Researcher: The target is a DUF6415 family natural product biosynthesis protein from Streptomyces.

Target sequence: MDWKQVYRSLDRLLGEDDHPQPTHIDHDAAEELAQRFRGAVMQLVHRGLRDDADRDPEAARLIALARELRDEELPSGAQQALGLLRRLGAVTVELVDRLESMGIIEGVSKC

Starting minibinder: SVKPRSVRLRPGISPKEVARRIARELLGVTIVETLEEVENPERGRYVLEYIDDNGNMVMIDAQLSSSGELAVEAFTQPRPPQ

The two are predicted to dock like this:
Amino acid sequence: MDWKQVYRSLDRLLGEDDHPQPTHIDHDAAEELAQRFRGAVMQLVHRGLRDDADRDPEAARLIALARELRDEELPSGAQQALGLLRRLGAVTVELVDRLESMGIIEGVSKC
Amino acid sequence: SVKPRSVRLRPGISPKEVARRIARELLGVTIVETLEEVENPERGRYVLEYIDDNGNMVMIDAQLSSSGELAVEAFTQPRPPQ
């Protein structure tokens, strides 16, 4: 998994550092981004479950939410697709932050 | 990415061995090496890592419910560079 590319995609999608969030996305770009975030979520969930991260209630909630969002099919409408992508991106960031705070993964976001 | 698959376990059947078989079927892979097997039978959890015959990592997450249903998710990823 290319985590630098994951973080660049998150920055563009969520409007970090005063950049506005995009209001449009074509279907092929949305599919590529969904695959990237689903891949990231799968790895984070696996790593968390390996270390029993869900003994922590917040990590358990994030893992469950990540699995639900991962499994949603990408809507065909551009605004609905952006909505799912933003929720996938948000849960990816939250899960990284929580697993880092628990010492399960190291400073992936610092790269 | 592969959709989860659930099966009902017969009494006395190893959840780990069923999870490995399901993962091989879902992914179309041959497992040639064990990296790590983290088993927590009290929680019904099996988190397993292998190498397939192409050198890719095979990651398996399995959960056994109180009703005897085993839910299995599996995926592959390239082995990290040395």
């Amino acid at each position: 998994m290319d985590w630098k590319q994951v973080y660049r995609s998150l920055d563009r999608l969520l409007g970090e550092d005063d950049h506005p969030q995009p209001t449009h996305i074509d279907h092929d770009a949305a599919e590529e981004l969904a695959q990237r975030f689903r891949g990231a979520v799968m790895q984070l969930v696996h790593r968390g479950l390996r270390d029993d991260a869900d003994r922590d209630p917040e990590a358990a909630r994030l893992i469950a939410l990540a699995r639900e969002l991962r499994d949603e099919e990408l809507p065909s409408g551009a605004q609905q697709a952006l909505g799912l992508l933003r929720r996938l991106g948000a849960v990816t960031v939250e899960l990284v932050d929580r697993l880092e705070s628990m010492g399960i993964i190291e400073g992936v976001s610092k790269c | 990415s592969v959709k989860p698959r659930s099966v009902r376990l017969r009494p006395g059947i190893s959840p780990k061995e069923v999870a490995r078989r399901i993962a091989r079927e879902l992914l179309g892979v041959t497992i040639v090496e064990t990296l790590e097997e983290v088993e927590n039978p009290e929680r019904g959890r099996y988190v397993l890592e292998y190498i397939d015959d192409n050198g890719n990592m095979v990651m398996i997450d399995a959960q056994l419910s109180s009703s005897g249903e085993l839910a299995v998710e599996a995926f592959t990823q390239p082995r990290p560079p040395q």

Modeller: All structures and binding effects discussed here are computed, not measured.

Researcher: What do the binder mutations E49Q and M59H do?

Modeller: Predicted binding is weaker, so the starting design remains the reference. On strand 3, Gln49 keeps the hydrogen bond to target His46 but loses glutamate's packing there and its salt bridge to target Arg50. His59, on strand 4, adds a hydrogen bond to His46. Either mutation could be responsible.

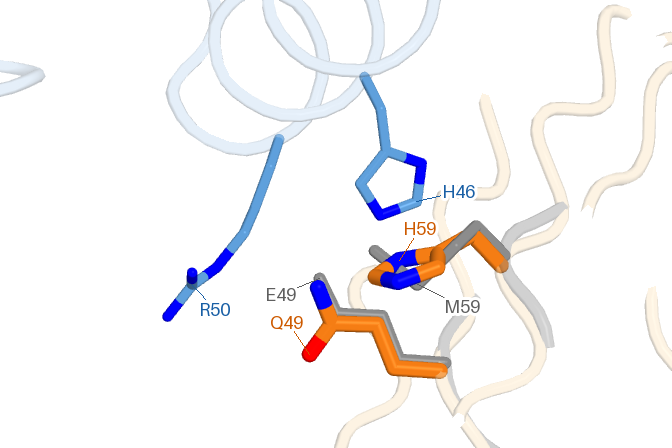
E49Q and M59H by target His46 and Arg50, with old side chains gray, new ones orange and target residues blue. Each close-up shows one of several predicted models, with close polar atoms joined by dashes; the text goes by what most predictions agree on, which may be fewer bonds.

Researcher: How about P4D with E73Y?

Modeller: That mutant ranks lower. Glu73, on strand 5, pairs with target Arg67 and Arg70, whereas tyrosine only rests against Arg67. Position 4 has no steady contact either way, so the lost charge pairing is the likelier cause, despite some new packing elsewhere.

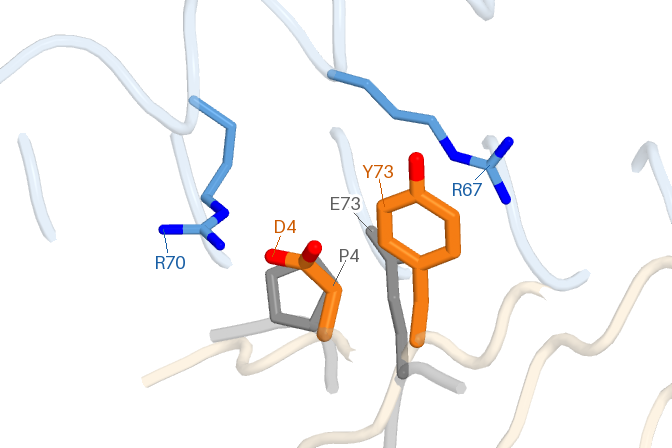
E73Y and P4D, with target Arg67 and Arg70.

Researcher: And E49R, D61Q and F75L together?

Modeller: They are predicted to be very damaging. All three original residues touch target His46, and the mutant has no reliable docked structure. Arg49 might repel target Arg50, the partner of Glu49, but that is only an inference.

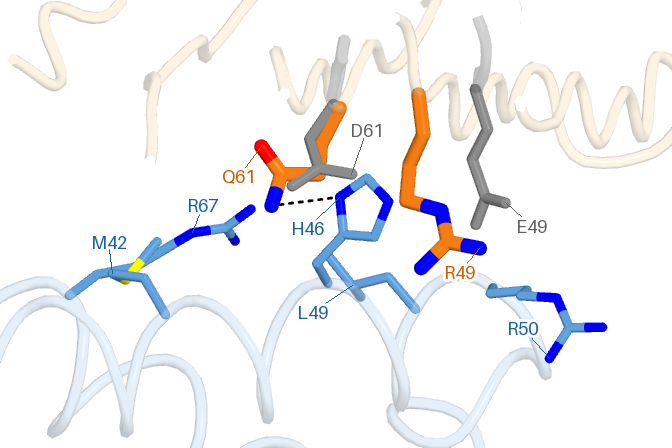
D61Q and E49R among target Met42, His46, Leu49, Arg50 and Arg67.

Researcher: What comes of S1D, V38I and E49I?

Modeller: Predicted affinity decreases sharply. In the reference, Ser1 grazes target Met42, Val38 lies against target Arg50, and Glu49 bonds with target His46 and Arg50. Isoleucine cannot make those polar bonds, but the mutant's placement is too uncertain to read new contacts.

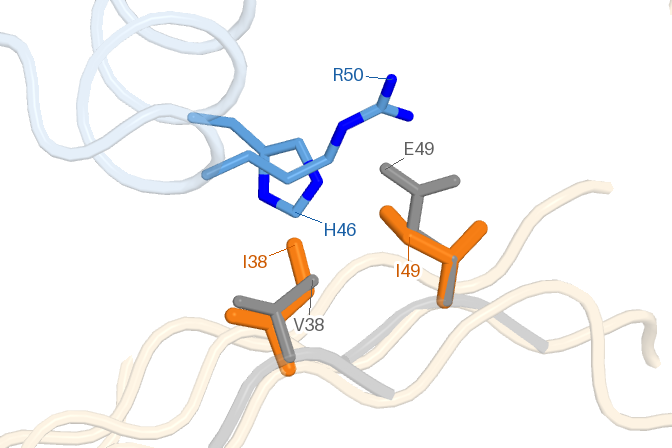
E49I and V38I overlaid on the reference pose, beside target His46 and Arg50.

Researcher: What about E36Q, L48Y and F75I?

Modeller: This is expected to be a weaker binder. On strand 2, Gln36 trades a salt bridge with target Arg50 for a hydrogen bond and packing. On strand 5, Ile75 retains target Met42 but loses phenylalanine's contact with target His46. Position 48 stays marginal, so either loss may matter.

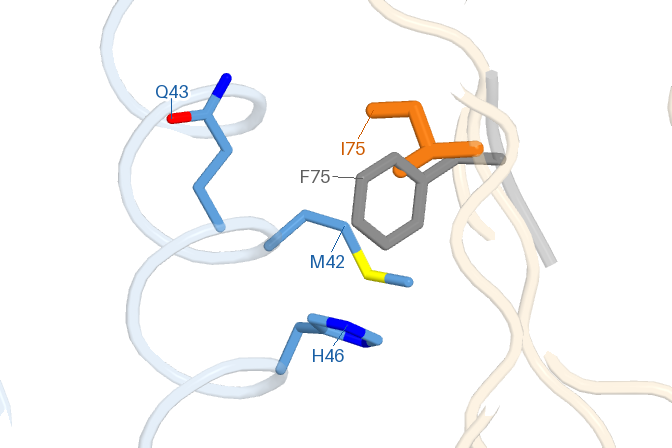
F75I with target Met42, Gln43 and His46.

Researcher: What does M59L do alone?

Modeller: It ranks higher and becomes the reference. Leucine sits against target His46 just as methionine does, so the contacts don't explain the gain. A branched, less flexible side chain may settle there more easily.

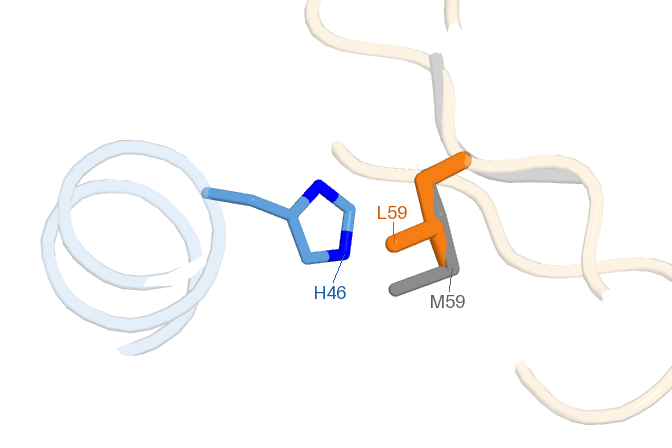
M59L beside target His46.

Researcher: On that background, what about P4K and F75E?

Modeller: Predicted affinity increases, and both are carried forward. Where proline has no steady contact, Lys4 on strand 1 forms a salt bridge with target Asp71. Glu75 keeps target Met42 but gives up the ring's contacts with target Gln43 and His46. Meanwhile, binder Leu59 spreads onto Met42 and Gln43, and binder Gln77 hydrogen-bonds to the backbone of target Gly39. Neither mutation can be credited alone. Binder Glu49 also loses its salt bridge, which suggests that pairing is dispensable here.

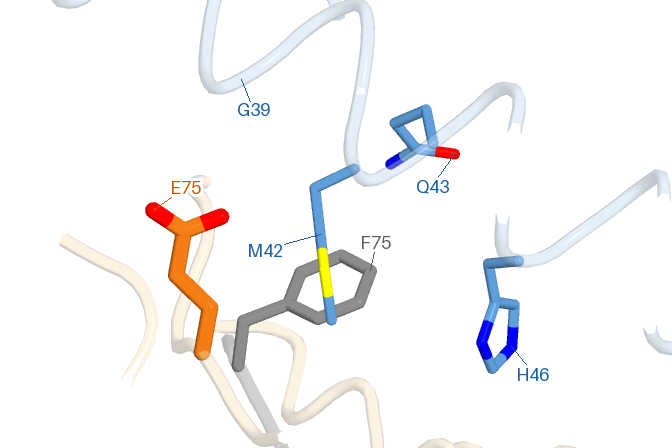
F75E among target Gly39, Met42, Gln43 and His46.

Researcher: How does L48I fare?

Modeller: Predicted binding is essentially unchanged, and Leu48 stays. Either side chain at this strand 3 position only brushes target His46, so there is probably little to gain or lose.

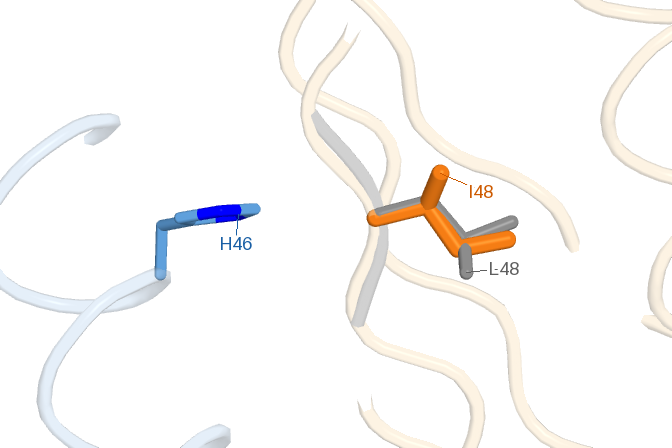
L48I near target His46.

Researcher: What happens with K4R, R45N and L59S?

Modeller: The mutant ranks far lower and cannot be placed with confidence. In the reference, Arg45 on strand 3 lies against target Leu49 and pairs with target Asp52 and Asp54, salt bridges that neutral asparagine cannot make. Serine also removes most of Leu59's nonpolar surface, while Arg4 preserves the charge. The losses at 45 and 59 are plausible causes.

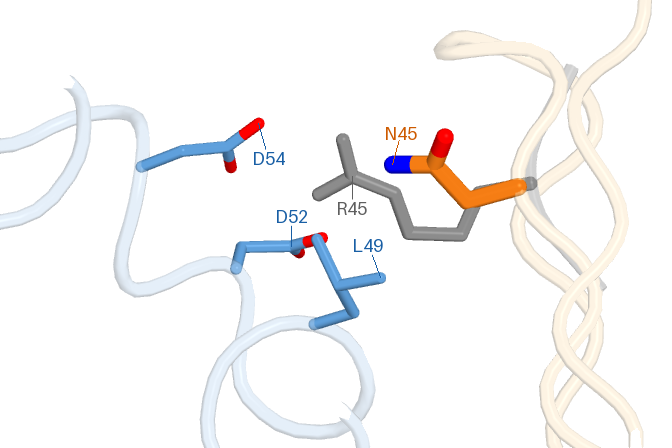
R45N overlaid on the reference pose, with target Leu49, Asp52 and Asp54.

Researcher: And V7Y with Q77I?

Modeller: Predicted binding is much weaker. Gln77, on strand 5, hydrogen-bonds to target Gln43 and the Gly39 backbone, while isoleucine merely touches Gly39. Binder Asp61 also leaves target His46 and pairs with target Arg67. Position 7 has no steady contact before or after, which points toward Q77I without isolating it.

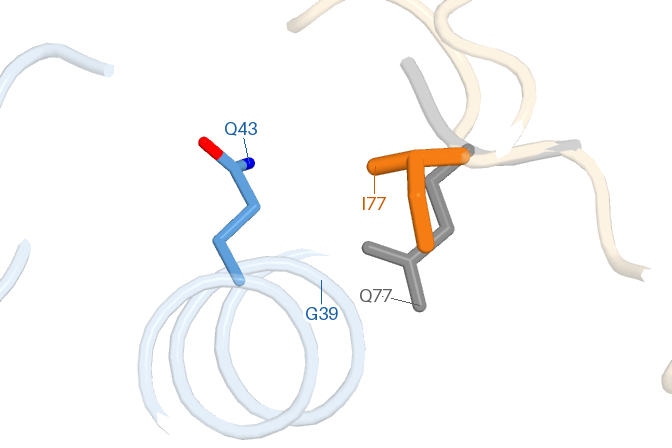
Q77I by target Gly39 and Gln43, with the old binder overlaid on the new pose.

Researcher: What about V2T, M57Q and D61N?

Modeller: The combination is predicted to be advantageous and becomes the reference. On strand 4, Gln57 gains a hydrogen bond to target Gln43, where methionine has no lasting contact. Asn61 keeps aspartate's hydrogen bond to target His46 and its packing with His46 and Leu49. In a loop, Thr2 retains target Arg70 but loses target Met42. Pairing two glutamine amides could explain the gain, though the mutations aren't separated.

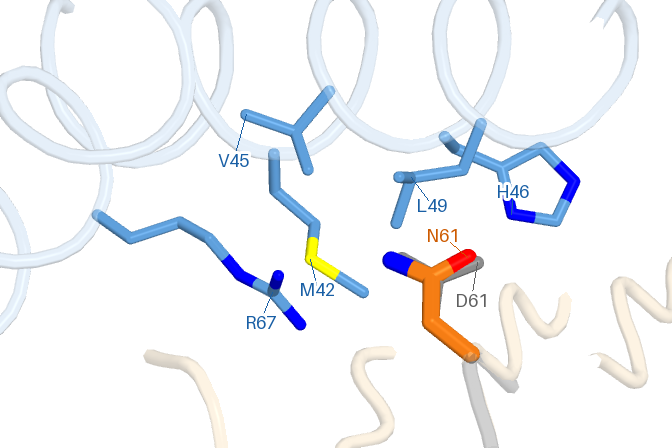
D61N among target Met42, Val45, His46, Leu49 and Arg67.

Researcher: What does V38I do by itself?

Modeller: It ranks about level, so Val38 stays. Valine on strand 2 rests against target Arg50, while isoleucine only skims it. This suggests V38I isn't the main cause of the earlier drop with S1D and E49I, although the background differs.

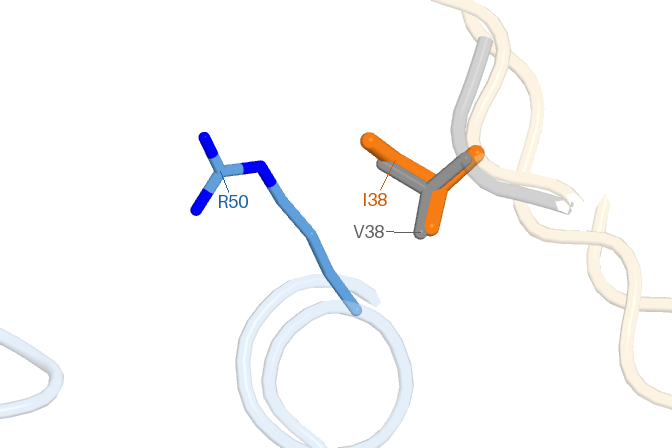
V38I beside target Arg50.

Researcher: And L59S by itself?

Modeller: It is expected to be a much weaker binder. Leucine covers target Met42, Gln43 and His46. Serine hydrogen-bonds to Gln43 but packs only against His46, and binder Asn61 loses its own packing there. A small polar group apparently cannot replace this nonpolar bulk, which may also help explain the result with K4R and R45N.

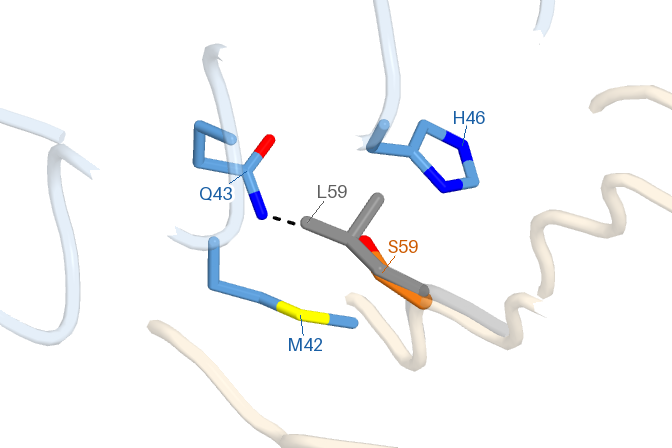
L59S with target Met42, Gln43 and His46.

Researcher: How does P78H compare?

Modeller: Predicted affinity hardly moves, and Pro78 is retained. Both residues at this loop position make only glancing contact with target Met1, consistent with a minor role.

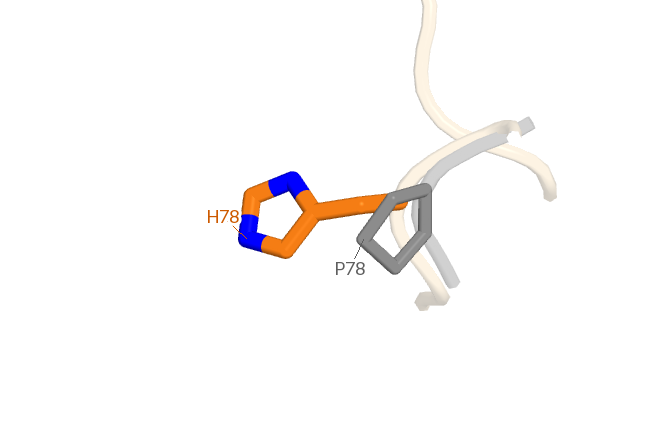
P78H, with no target residue near enough to draw.

Researcher: What is the effect of R43W?

Modeller: It is predicted to be tolerated, with no real gain, so Arg43 stays. This loop arginine forms salt bridges with target Asp52 and Asp54, whereas tryptophan has no steady contact. Arginine also sits near target Arg55, so relief of that repulsion may offset the lost attraction.

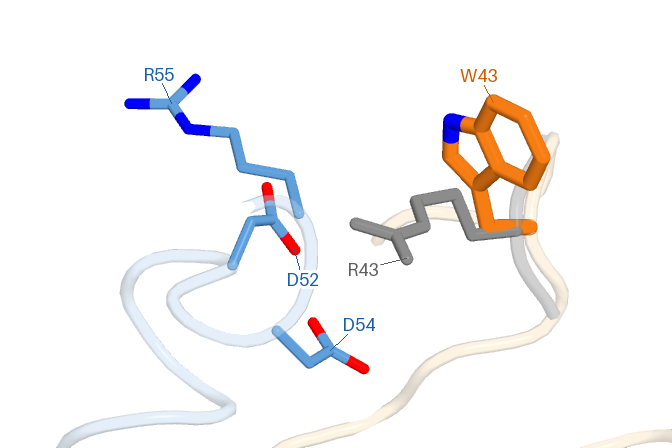
R43W with target Asp52, Asp54 and Arg55.

Researcher: What about N40L, V47Y and P80A?

Modeller: That mutant ranks far lower. Val47, on strand 3, nestles among target His46, Leu49 and Arg50, and tyrosine loses His46. Binder Arg45 loses target Leu49 and its Asp52 salt bridge, and binder Arg43 its bridge to target Asp54, although binder Glu49 regains His46. Positions 40 and 80 remain peripheral, so the bulky ring may be disturbing its neighbours.

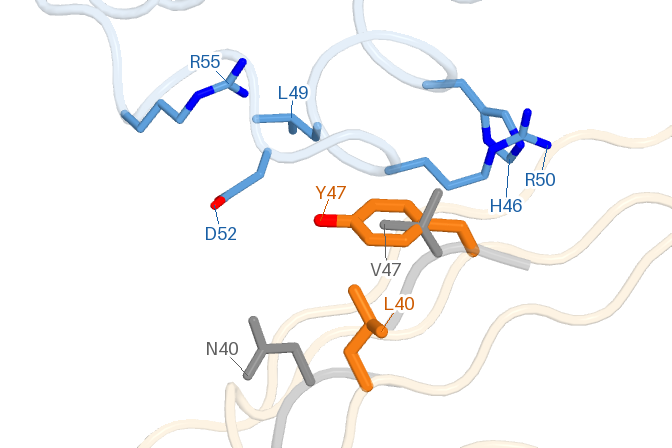
V47Y and N40L with target His46, Leu49, Arg50, Asp52 and Arg55.

Researcher: Which design ranks highest overall?

Modeller: The one carrying V2T, P4K, M57Q, M59L, D61N and F75E. It ranks far above the start, and its interface is predicted with confidence.

Final sequence: STKKRSVRLRPGISPKEVARRIARELLGVTIVETLEEVENPERGRYVLEYIDDNGNQVLINAQLSSSGELAVEAETQPRPPQ

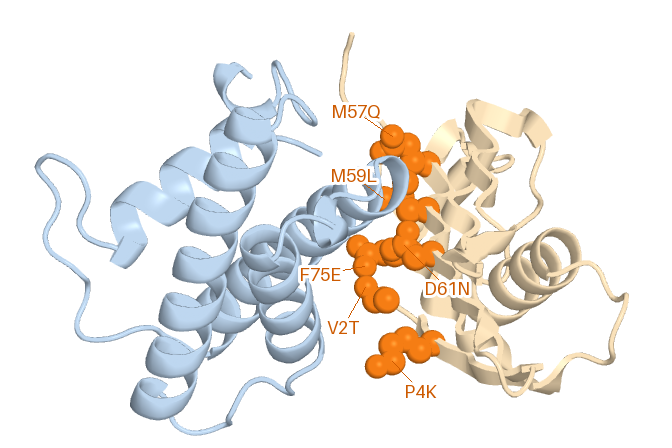
The final complex, with the target pale blue, the binder pale orange and side chains that differ from the start as orange spheres.

Researcher: What does this target want from a binder?

Modeller: The predictions favor strands that cover the target's helical patch of Met42, Gln43, His46, Leu49 and Arg50. The clearest preference is for leucine at binder position 59. Evidence from combined mutations also supports compact valine at 47, asparagine or aspartate at 61 to hydrogen-bond with target His46, and glutamines at 57 and 77 for target Gln43 and the Gly39 backbone.

Around that centre, they favor complementary charges: binder Lys4 for target Asp71, binder Glu36 for target Arg50, binder Arg45 for target Asp52 and Asp54, and binder Glu73 for target Arg67 and Arg70. Binder positions 38, 43, 48 and 78 tolerate the single substitutions tried.

The predictions argue directly against serine at 59. Less certainly, because other mutations accompany them, they disfavor tyrosine at 47, isoleucine at 77, loss of charge at 36, 45 or 73, and replacement of Glu49.